Biochemist: What surface of the target, a DUF3572 domain-containing protein, does this antibody Fv cover?

Structural biologist: A mostly helical face with a few loop residues, where charged side chains lie among exposed leucines. The structures and outcomes are all computed, so each verdict reflects a model's assessment of the interface rather than an experiment.

Biochemist: Here are the sequences, numbered sequentially along each chain rather than by an antibody scheme.

Target: MPFSADRAEVLGLKALTWLAGNEELLPIFLGSSGASLSDLRDRVNDPEFLGAVLDFLLMDDSWVMAFCDHEGVPYPSLVEARATLPGGEQVHWT

Starting design: VH: QVQLVETGGGLVQPGGSLRLSCEASEITISDYNMTWVRQAPGKGLEWVSLINARGRSVLSDSLKGRFTVSRDNSKNTMNLEMNSLRAGDTAVYYCARINSDVGFAIDVWGQGTTVTVSS VL: AIQLTQSPSSLSASVGDRVTITCQATHDVDDALNWYQQKPGKAPKLLIYDASNLHTGVPSRFSGSGFGTTFTFTISSLQPEDIATYFCHQNLALPWIFGPGTKVEIK

A model of the two together, with the target as the first chain:
Amino acid sequence: MPFSADRAEVLGLKALTWLAGNEELLPIFLGSSGASLSDLRDRVNDPEFLGAVLDFLLMDDSWVMAFCDHEGVPYPSLVEARATLPGGEQVHWT
Amino acid sequence: QVQLVETGGGLVQPGGSLRLSCEASEITISDYNMTWVRQAPGKGLEWVSLINARGRSVLSDSLKGRFTVSRDNSKNTMNLEMNSLRAGDTAVYYCARINSDVGFAIDVWGQGTTVTVSS
Amino acid sequence: AIQLTQSPSSLSASVGDRVTITCQATHDVDDALNWYQQKPGKAPKLLIYDASNLHTGVPSRFSGSGFGTTFTFTISSLQPEDIATYFCHQNLALPWIFGPGTKVEIK
Repeated sequence: MPFSADRAEVLGLKALTWLAGNEELLPIFLGSSGASLSDLRDRVNDPEFLGAVLDFLLMDDSWVMAFCDHEGVPYPSLVEARATLPGGEQVHWT
Repeated sequence: QVQLVETGGGLVQPGGSLRLSCEASEITISDYNMTWVRQAPGKGLEWVSLINARGRSVLSDSLKGRFTVSRDNSKNTMNLEMNSLRAGDTAVYYCARINSDVGFAIDVWGQGTTVTVSS
Repeated sequence: AIQLTQSPSSLSASVGDRVTITCQATHDVDDALNWYQQKPGKAPKLLIYDASNLHTGVPSRFSGSGFGTTFTFTISSLQPEDIATYFCHQNLALPWIFGPGTKVEIK
């Protein structure tokens, strides 16, 4: 069975929660994604936004490892979850 | 009028388990984000978990691995499974609705159900 | 996680007095700051959302203001039925945090 949308969205929500509490990474995410601070609340039900959170973490292996170690999940889980969320099945410029 | 009613509280020994249920009336629970919030005796409010309208859930870090939140759309209920209970879990547990029309604030609270963990 | 403090922790005031409660956040929460009233033995009740919006059915003597990290909650003319504990709540980001509460009494 493919990685389910349920599991991907849950991991995305956990990543958002972890990122929102990370004093070093949150400002970097907001600056690089163009997201506003209020998006953390307003887009909590938005799978595209959750995908953007995972895209951010996937930019750096150490960030992936820190989050996955925190959650107790295998490191490949983020890549699998990202692929399942909207916009993850194709990265047209890479 | 919209009502949320919690059931399933009671006295339990440390290490025990309980299942809380929240039944909603006058709304379809799956249309909303829903949350559990607890209040220890004489203490403030502590967020426990959220289940969003898409059915996905997150728990407070201190409770993950011990608690699970779920929703049964056919019964219009939200549930909180509590395992490996500790004295620090003693509290009134509130079921509550999150409403995007009022800034994602909690606009409906249940009456609460009391969980007491003691030997 | 975002921490909230409230001041004062308790207060006593006379009927008709103006009451002001302050909530401070350790991090910018924009206007994602709500206020709840809790009477003894009862569930909390939403009064103010998005820092300043009065929830439906809440008397106009209640108001809120603020943005970012500092927020105020005001009862313009305290009534006997306003005896309660008042909590601020940030819902910008999970985990949601509630302030420790301010107990309001009539002297």

The first mutant is light N91E/L94S. What do those residues touch?

Structural biologist: Both sit in CDR-L3, where Asn91 grazes the target's Arg41 and Leu94 rests against its Thr17. The mutant ranks far below the starting design, which remains the running best. The model cannot place it reliably, so there are no new contacts to read. Losing a nonpolar contact or introducing a charge could each be responsible.

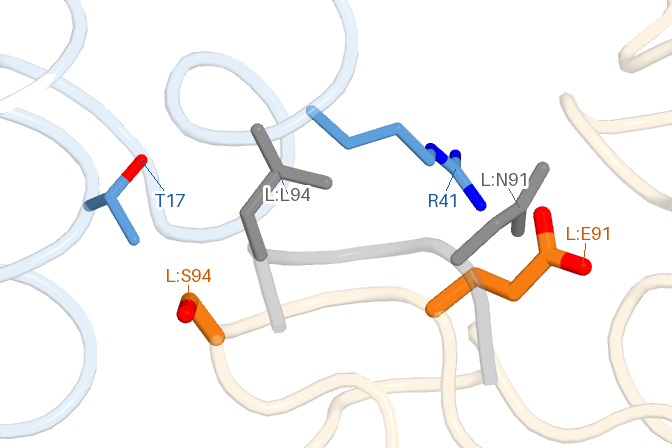
Light N91E/L94S near target Thr17 and Arg41, with old side chains gray, new ones orange and target residues blue. Only one of the repeated predictions is pictured each time, with dashes for its possible hydrogen bonds; some don't hold up in repeat predictions, and the text doesn't count them.

Biochemist: What about heavy F104L/light A32S?

Structural biologist: Heavy Phe104, in CDR-H3, lies against the target's Arg41 and Asp42, while light Ala32, in CDR-L1, only brushes Arg41. The mutant scores about level with the running best and is not kept. Leu104 holds on to Arg41 but loses Asp42, and Ser32 forms a hydrogen bond to Arg41. A loss and a gain may cancel, or neither may matter much.

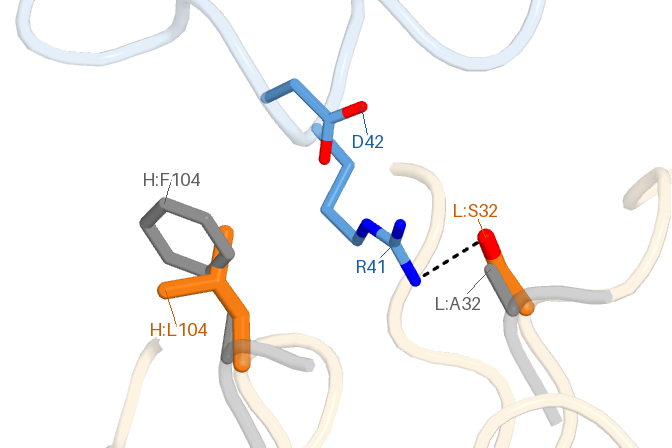
Heavy F104L and light A32S beside target Arg41 and Asp42.

Biochemist: And light L92Y?

Structural biologist: Leu92, in CDR-L3, nestles against the target's Leu37 and Leu40, and its backbone forms a hydrogen bond with that of Arg41. With tyrosine, the design is predicted to bind much more weakly, so leucine stays. No dependable structure emerges. My inference is that leucine fits this hydrophobic patch closely, and a long, rigid ring cannot settle there without disturbing the backbone pairing.

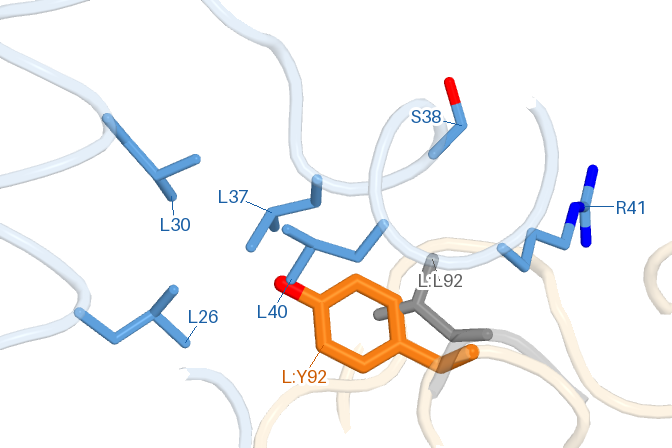
Light L92Y with target residues including Leu37, Leu40 and Arg41.

Biochemist: How does heavy R54Y fare?

Structural biologist: Arg54, in CDR-H2, makes a salt bridge with the target's Glu9 and leans on its Pro47. The mutant ranks far lower, leaving the starting design in place. Its binding geometry is uncertain, but tyrosine cannot supply the positive charge that pairs with Glu9, which is a plausible cost.

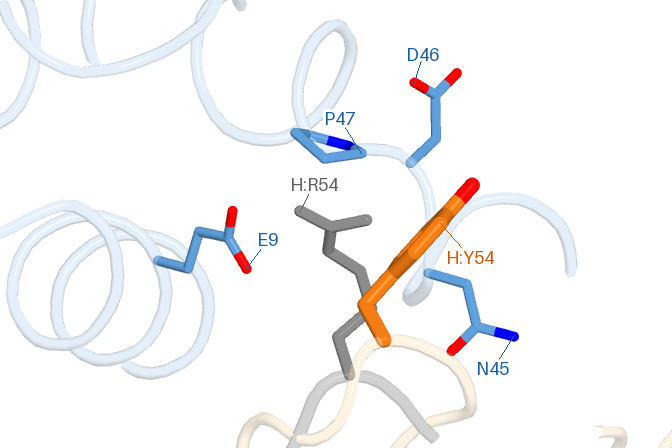
Heavy R54Y near target Glu9, Asn45, Asp46 and Pro47.

Biochemist: Next is heavy V58L/F104Y.

Structural biologist: Val58, in CDR-H2, touches the target's Leu13, and Phe104 lies against Arg41 and Asp42. This mutant scores above the starting design and becomes the running best. Leu58 reaches the target's Lys14 as well as Leu13, while Tyr104 keeps the ring contacts and adds a hydrogen bond to the backbone of Asp42. Elsewhere, light Leu94 leaves Thr17, and heavy framework Asp61 loses both its hydrogen bond to the target's His70 and its unfavorable closeness to Glu71. Longer reach, the added hydroxyl or relieved repulsion could help, but neither edit can be credited alone.

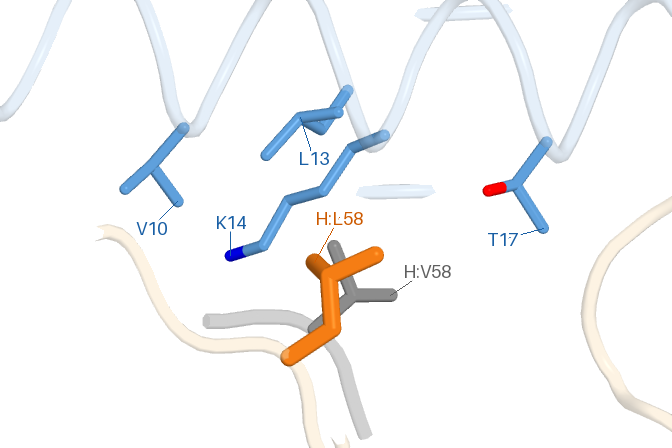
Heavy V58L with target Val10, Leu13, Lys14 and Thr17.

Biochemist: What does heavy N52T do on that background?

Structural biologist: Asn52, in CDR-H2, has a hydrogen bond to the target's Asn45. The edit is predicted to boost binding and is carried forward. Thr52 makes only glancing contact with the target's Leu13 and Asn45, but nearby heavy Arg54 now lies against Asn45 and forms a backbone hydrogen bond with it. The shorter, branched side chain probably lets the loop settle closer, so the benefit appears at a neighbor.

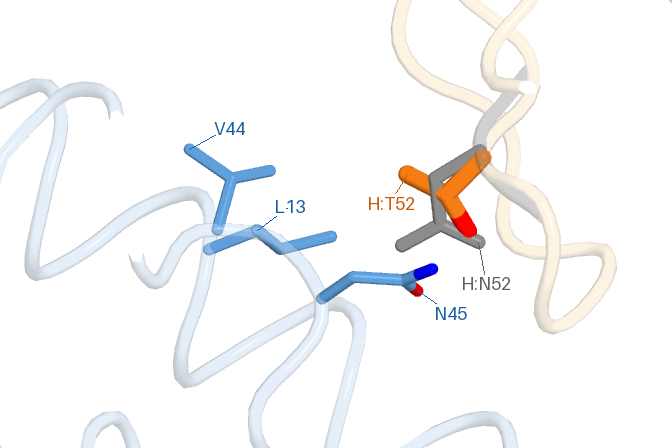
Heavy N52T near target Leu13, Val44 and Asn45.

Biochemist: And heavy R56W/Y104W?

Structural biologist: Arg56, in CDR-H2, forms salt bridges with the target's Asp6 and Glu9, and Tyr104 contacts Arg41 and Asp42. The mutant scores far below the running best and is dropped. Trp56 touches the target's Glu9 and Leu50 without any salt bridge, and Trp104 retains only Arg41. Heavy Arg54 loses Asn45, although light Leu94 regains Thr17. Removing a positive charge from an acidic patch looks costly, but the bulk of either tryptophan could also be responsible.

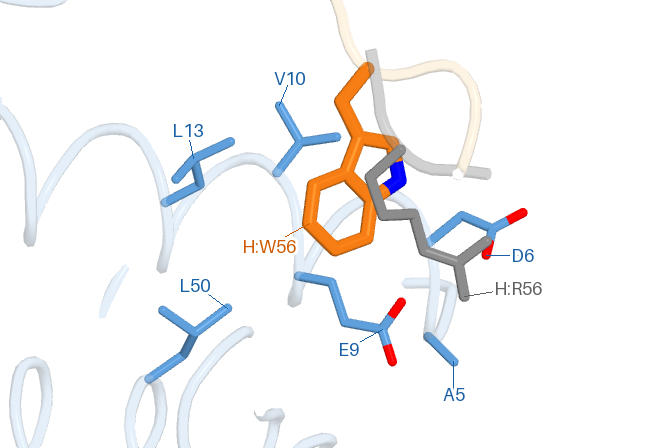
Heavy R56W with target residues including Asp6, Glu9 and Leu50.

Biochemist: What happens with heavy R54K/G103D?

Structural biologist: Arg54 now engages the target's Glu9, Asn45 and Pro47, and Gly103, in CDR-H3, makes a backbone hydrogen bond to Arg41. The pair is predicted to diminish binding sharply, so neither is kept. Lys54 preserves the Glu9 salt bridge but loses Asn45 and Pro47. Asp103 hardly meets Arg41 despite the opposite charge, and heavy Arg56 picks up the target's Val10. Charge alone may be insufficient at position 54, though the aspartate could equally be the problem.

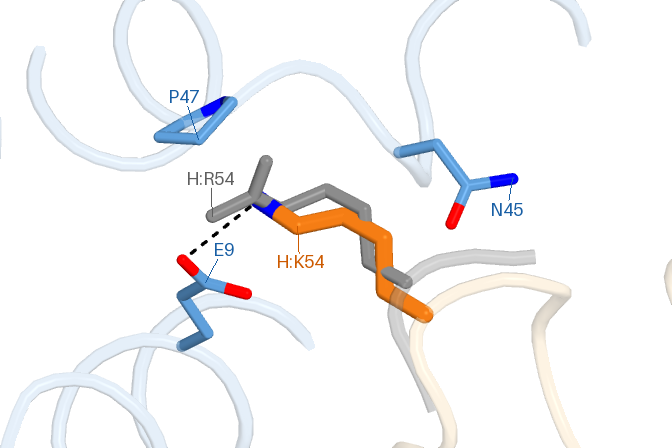
Heavy R54K beside target Glu9, Asn45 and Pro47.

Biochemist: How about heavy N33S/Y104Q?

Structural biologist: Asn33, in CDR-H1, just skims the target's Asn45 here, while Tyr104 covers Arg41 and Asp42. The ranking is essentially unchanged, and the running best stands. Ser33 is similarly peripheral, and Gln104 keeps only Arg41. The backbone hydrogen bonds from heavy Arg54 and Gly103 disappear, but light Asp31 gains a salt bridge to Arg41, light Ala32 closes in on it, and heavy Arg56 meets Val10. These shifts may compensate, and a ring at 104 seems dispensable in this setting.

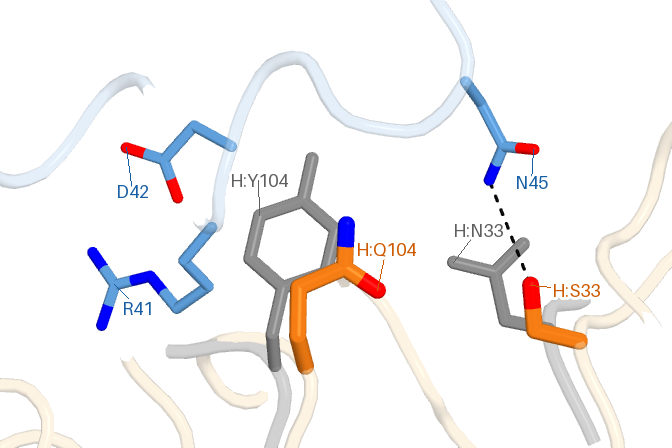
Heavy N33S/Y104Q with target Arg41, Asp42 and Asn45.

Biochemist: Heavy R54Y comes up again, now with Thr52 nearby.

Structural biologist: This time the arginine it replaces touches Asn45 as well as Glu9 and Pro47. The mutant ranks far lower and is set aside. Tyr54 still rests on Asn45, but the salt bridge, the backbone hydrogen bond and the Pro47 contact are gone. Seeing this on both backgrounds suggests that the site suits arginine's combination of charge, length and a flat tip.

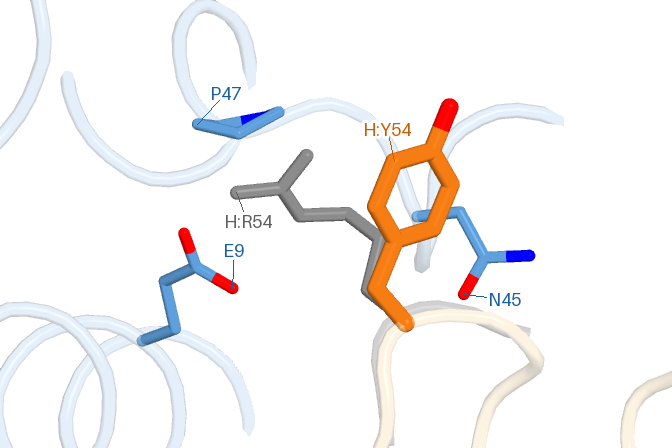
Heavy R54Y with target Glu9, Asn45 and Pro47.

Biochemist: What about heavy Y104R?

Structural biologist: Tyr104 lies along the target's Arg41 and Asp42, with a hydrogen bond to the Asp42 backbone. Arginine is predicted to bind much more weakly, so tyrosine stays. Arg104 actually preserves those contacts and adds a salt bridge to Asp42, but heavy Gly103 and Arg54 lose their backbone hydrogen bonds. The N33S/Y104Q mutant loses those too without falling, so the contacts don't explain this well. A positive charge beside Arg41 may be unwelcome.

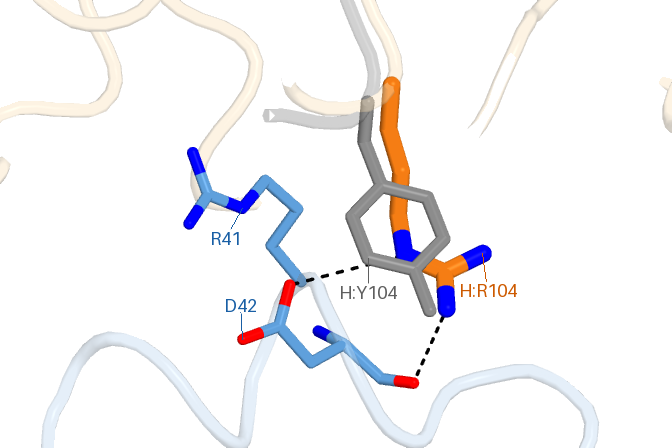
Heavy Y104R beside target Arg41 and Asp42.

Biochemist: And heavy R56K/G103S?

Structural biologist: Arg56 pairs with the target's Asp6 and Glu9, and Gly103 has its backbone bond to Arg41. The mutant ranks higher, and both edits join the running best. Lys56 keeps the Asp6 salt bridge, still touches Glu9 without bridging to it, and extends along Val10 and Leu13. Heavy Arg54 gains closer contact with Glu9, while Ser103 loses the backbone bond and only grazes Arg41. Lysine may serve both the acidic and the nonpolar residues here, although its effect is not separated from serine's.

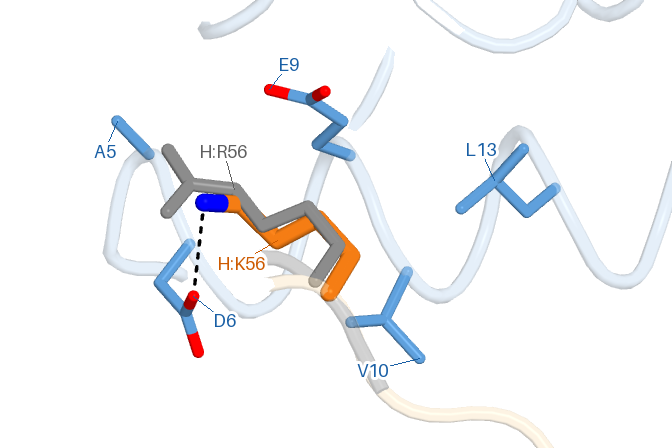
Heavy R56K with target residues including Asp6, Glu9, Val10 and Leu13.

Biochemist: Next is heavy Y104P/light L92A.

Structural biologist: Heavy Tyr104 contacts the target's Arg41 and Asp42, and light Leu92 sits against Leu37 and Leu40, backbone to backbone with Arg41. The mutant scores far below the running best and is discarded. The model finds no trustworthy arrangement for it. Alanine would leave the leucine patch poorly covered, and proline could distort CDR-H3, so either might account for the drop.

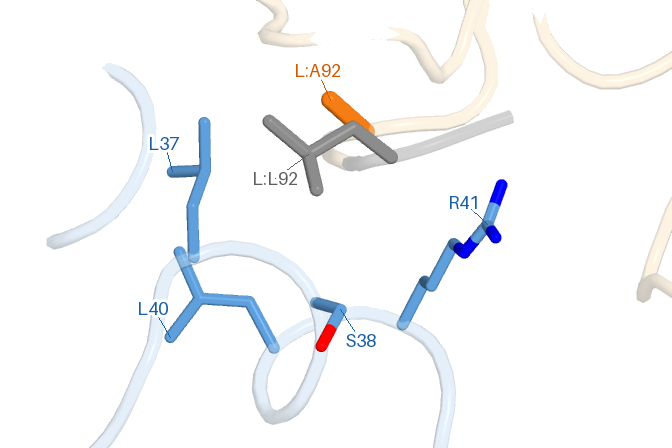
Light L92A with target Leu37, Ser38, Leu40 and Arg41.

Biochemist: What does heavy I106M change?

Structural biologist: Ile106 is in CDR-H3 and has no persistent contact with the target. The mutant ranks about the same and is not adopted. Met106 stays clear of the target too, so the position seems to tolerate another hydrophobic side chain of similar size.

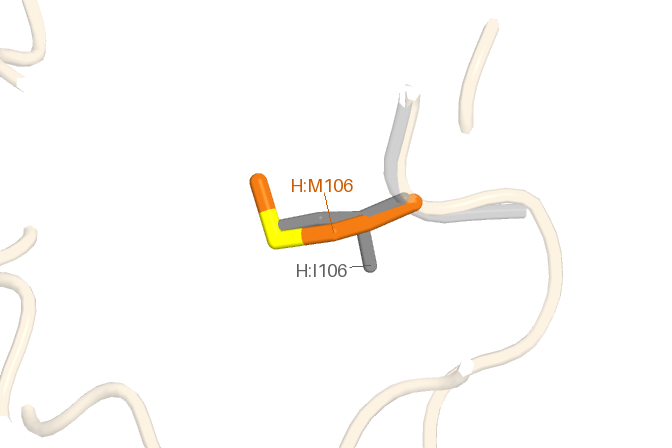
Heavy I106M, with no target residue close enough to be drawn.

Biochemist: And heavy I98A?

Structural biologist: Ile98, also in CDR-H3, likewise makes no lasting contact with the target. This mutant is predicted to bind more tightly and becomes the running best. Ala98 makes none either, so contacts offer no explanation. A smaller side chain might give the loop room to adopt a more suitable shape, but that is conjecture.

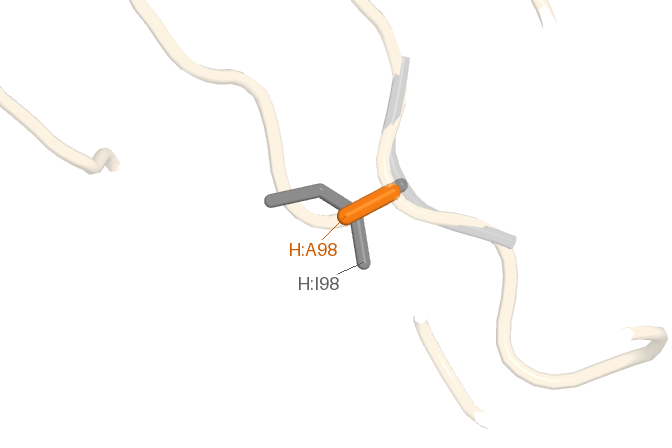
Heavy I98A, with no target residue near enough to appear.

Biochemist: How does light D28N fare?

Structural biologist: Asp28, in CDR-L1, rests against the target's Leu37. The mutant scores on a par with the running best, so aspartate stays. Asn28 makes the same contact, which suggests that the charge matters little beside this leucine.

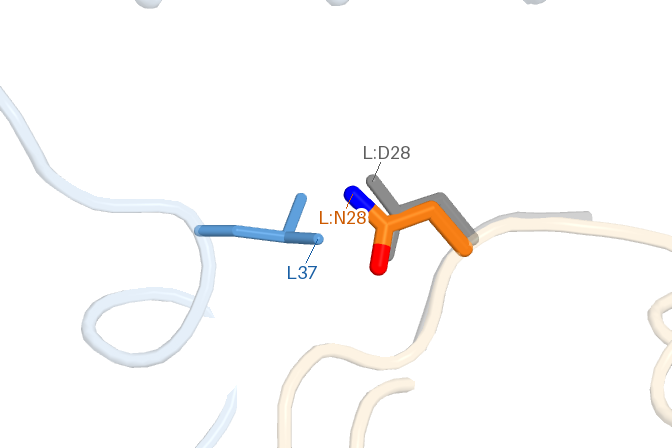
Light D28N next to target Leu37.

Biochemist: Which design is best overall?

Structural biologist: The one carrying heavy N52T/R56K/V58L/I98A/G103S/F104Y, with the light chain unchanged. It ranks far above the start, and its interface is predicted with confidence.

Final design: VH: QVQLVETGGGLVQPGGSLRLSCEASEITISDYNMTWVRQAPGKGLEWVSLITARGKSLLSDSLKGRFTVSRDNSKNTMNLEMNSLRAGDTAVYYCARANSDVSYAIDVWGQGTTVTVSS VL: AIQLTQSPSSLSASVGDRVTITCQATHDVDDALNWYQQKPGKAPKLLIYDASNLHTGVPSRFSGSGFGTTFTFTISSLQPEDIATYFCHQNLALPWIFGPGTKVEIK

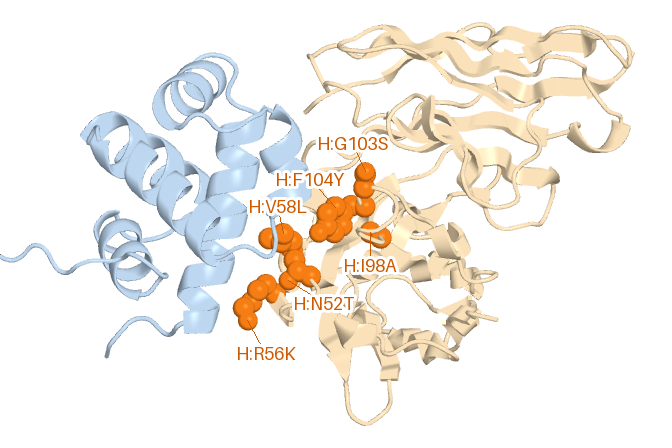
The whole final complex, with the target pale blue, the binder pale orange and side chains that differ from the start as orange spheres.

Biochemist: So what does this target want from a binder?

Structural biologist: The predictions favor positive charge facing its Asp6 and Glu9: arginine at heavy 54, which also reaches Asn45 and Pro47, and lysine or arginine at heavy 56. Threonine at heavy 52 seems to help that loop meet Asn45, and leucine at heavy 58 covers Leu13.

Around the target's Arg41, they favor leucine at light 92, against Leu37 and Leu40, and an uncharged residue at heavy 104, where tyrosine is retained and leucine and glutamine are tolerated in paired edits. Light Asp50 keeps its salt bridge to Arg41 throughout the start-to-final comparison, as heavy Lys64 does to Glu71, though neither is tested. Away from the target, alanine is preferred over isoleucine at heavy 98.

The clearest things to avoid are tyrosine at heavy 54 or light 92, and arginine at heavy 104. Tryptophan at heavy 56 or 104, lysine at heavy 54, aspartate at heavy 103, proline at heavy 104, alanine at light 92 and the light N91E/L94S edits are also suspect, but each appears only as part of a lower-ranking pair.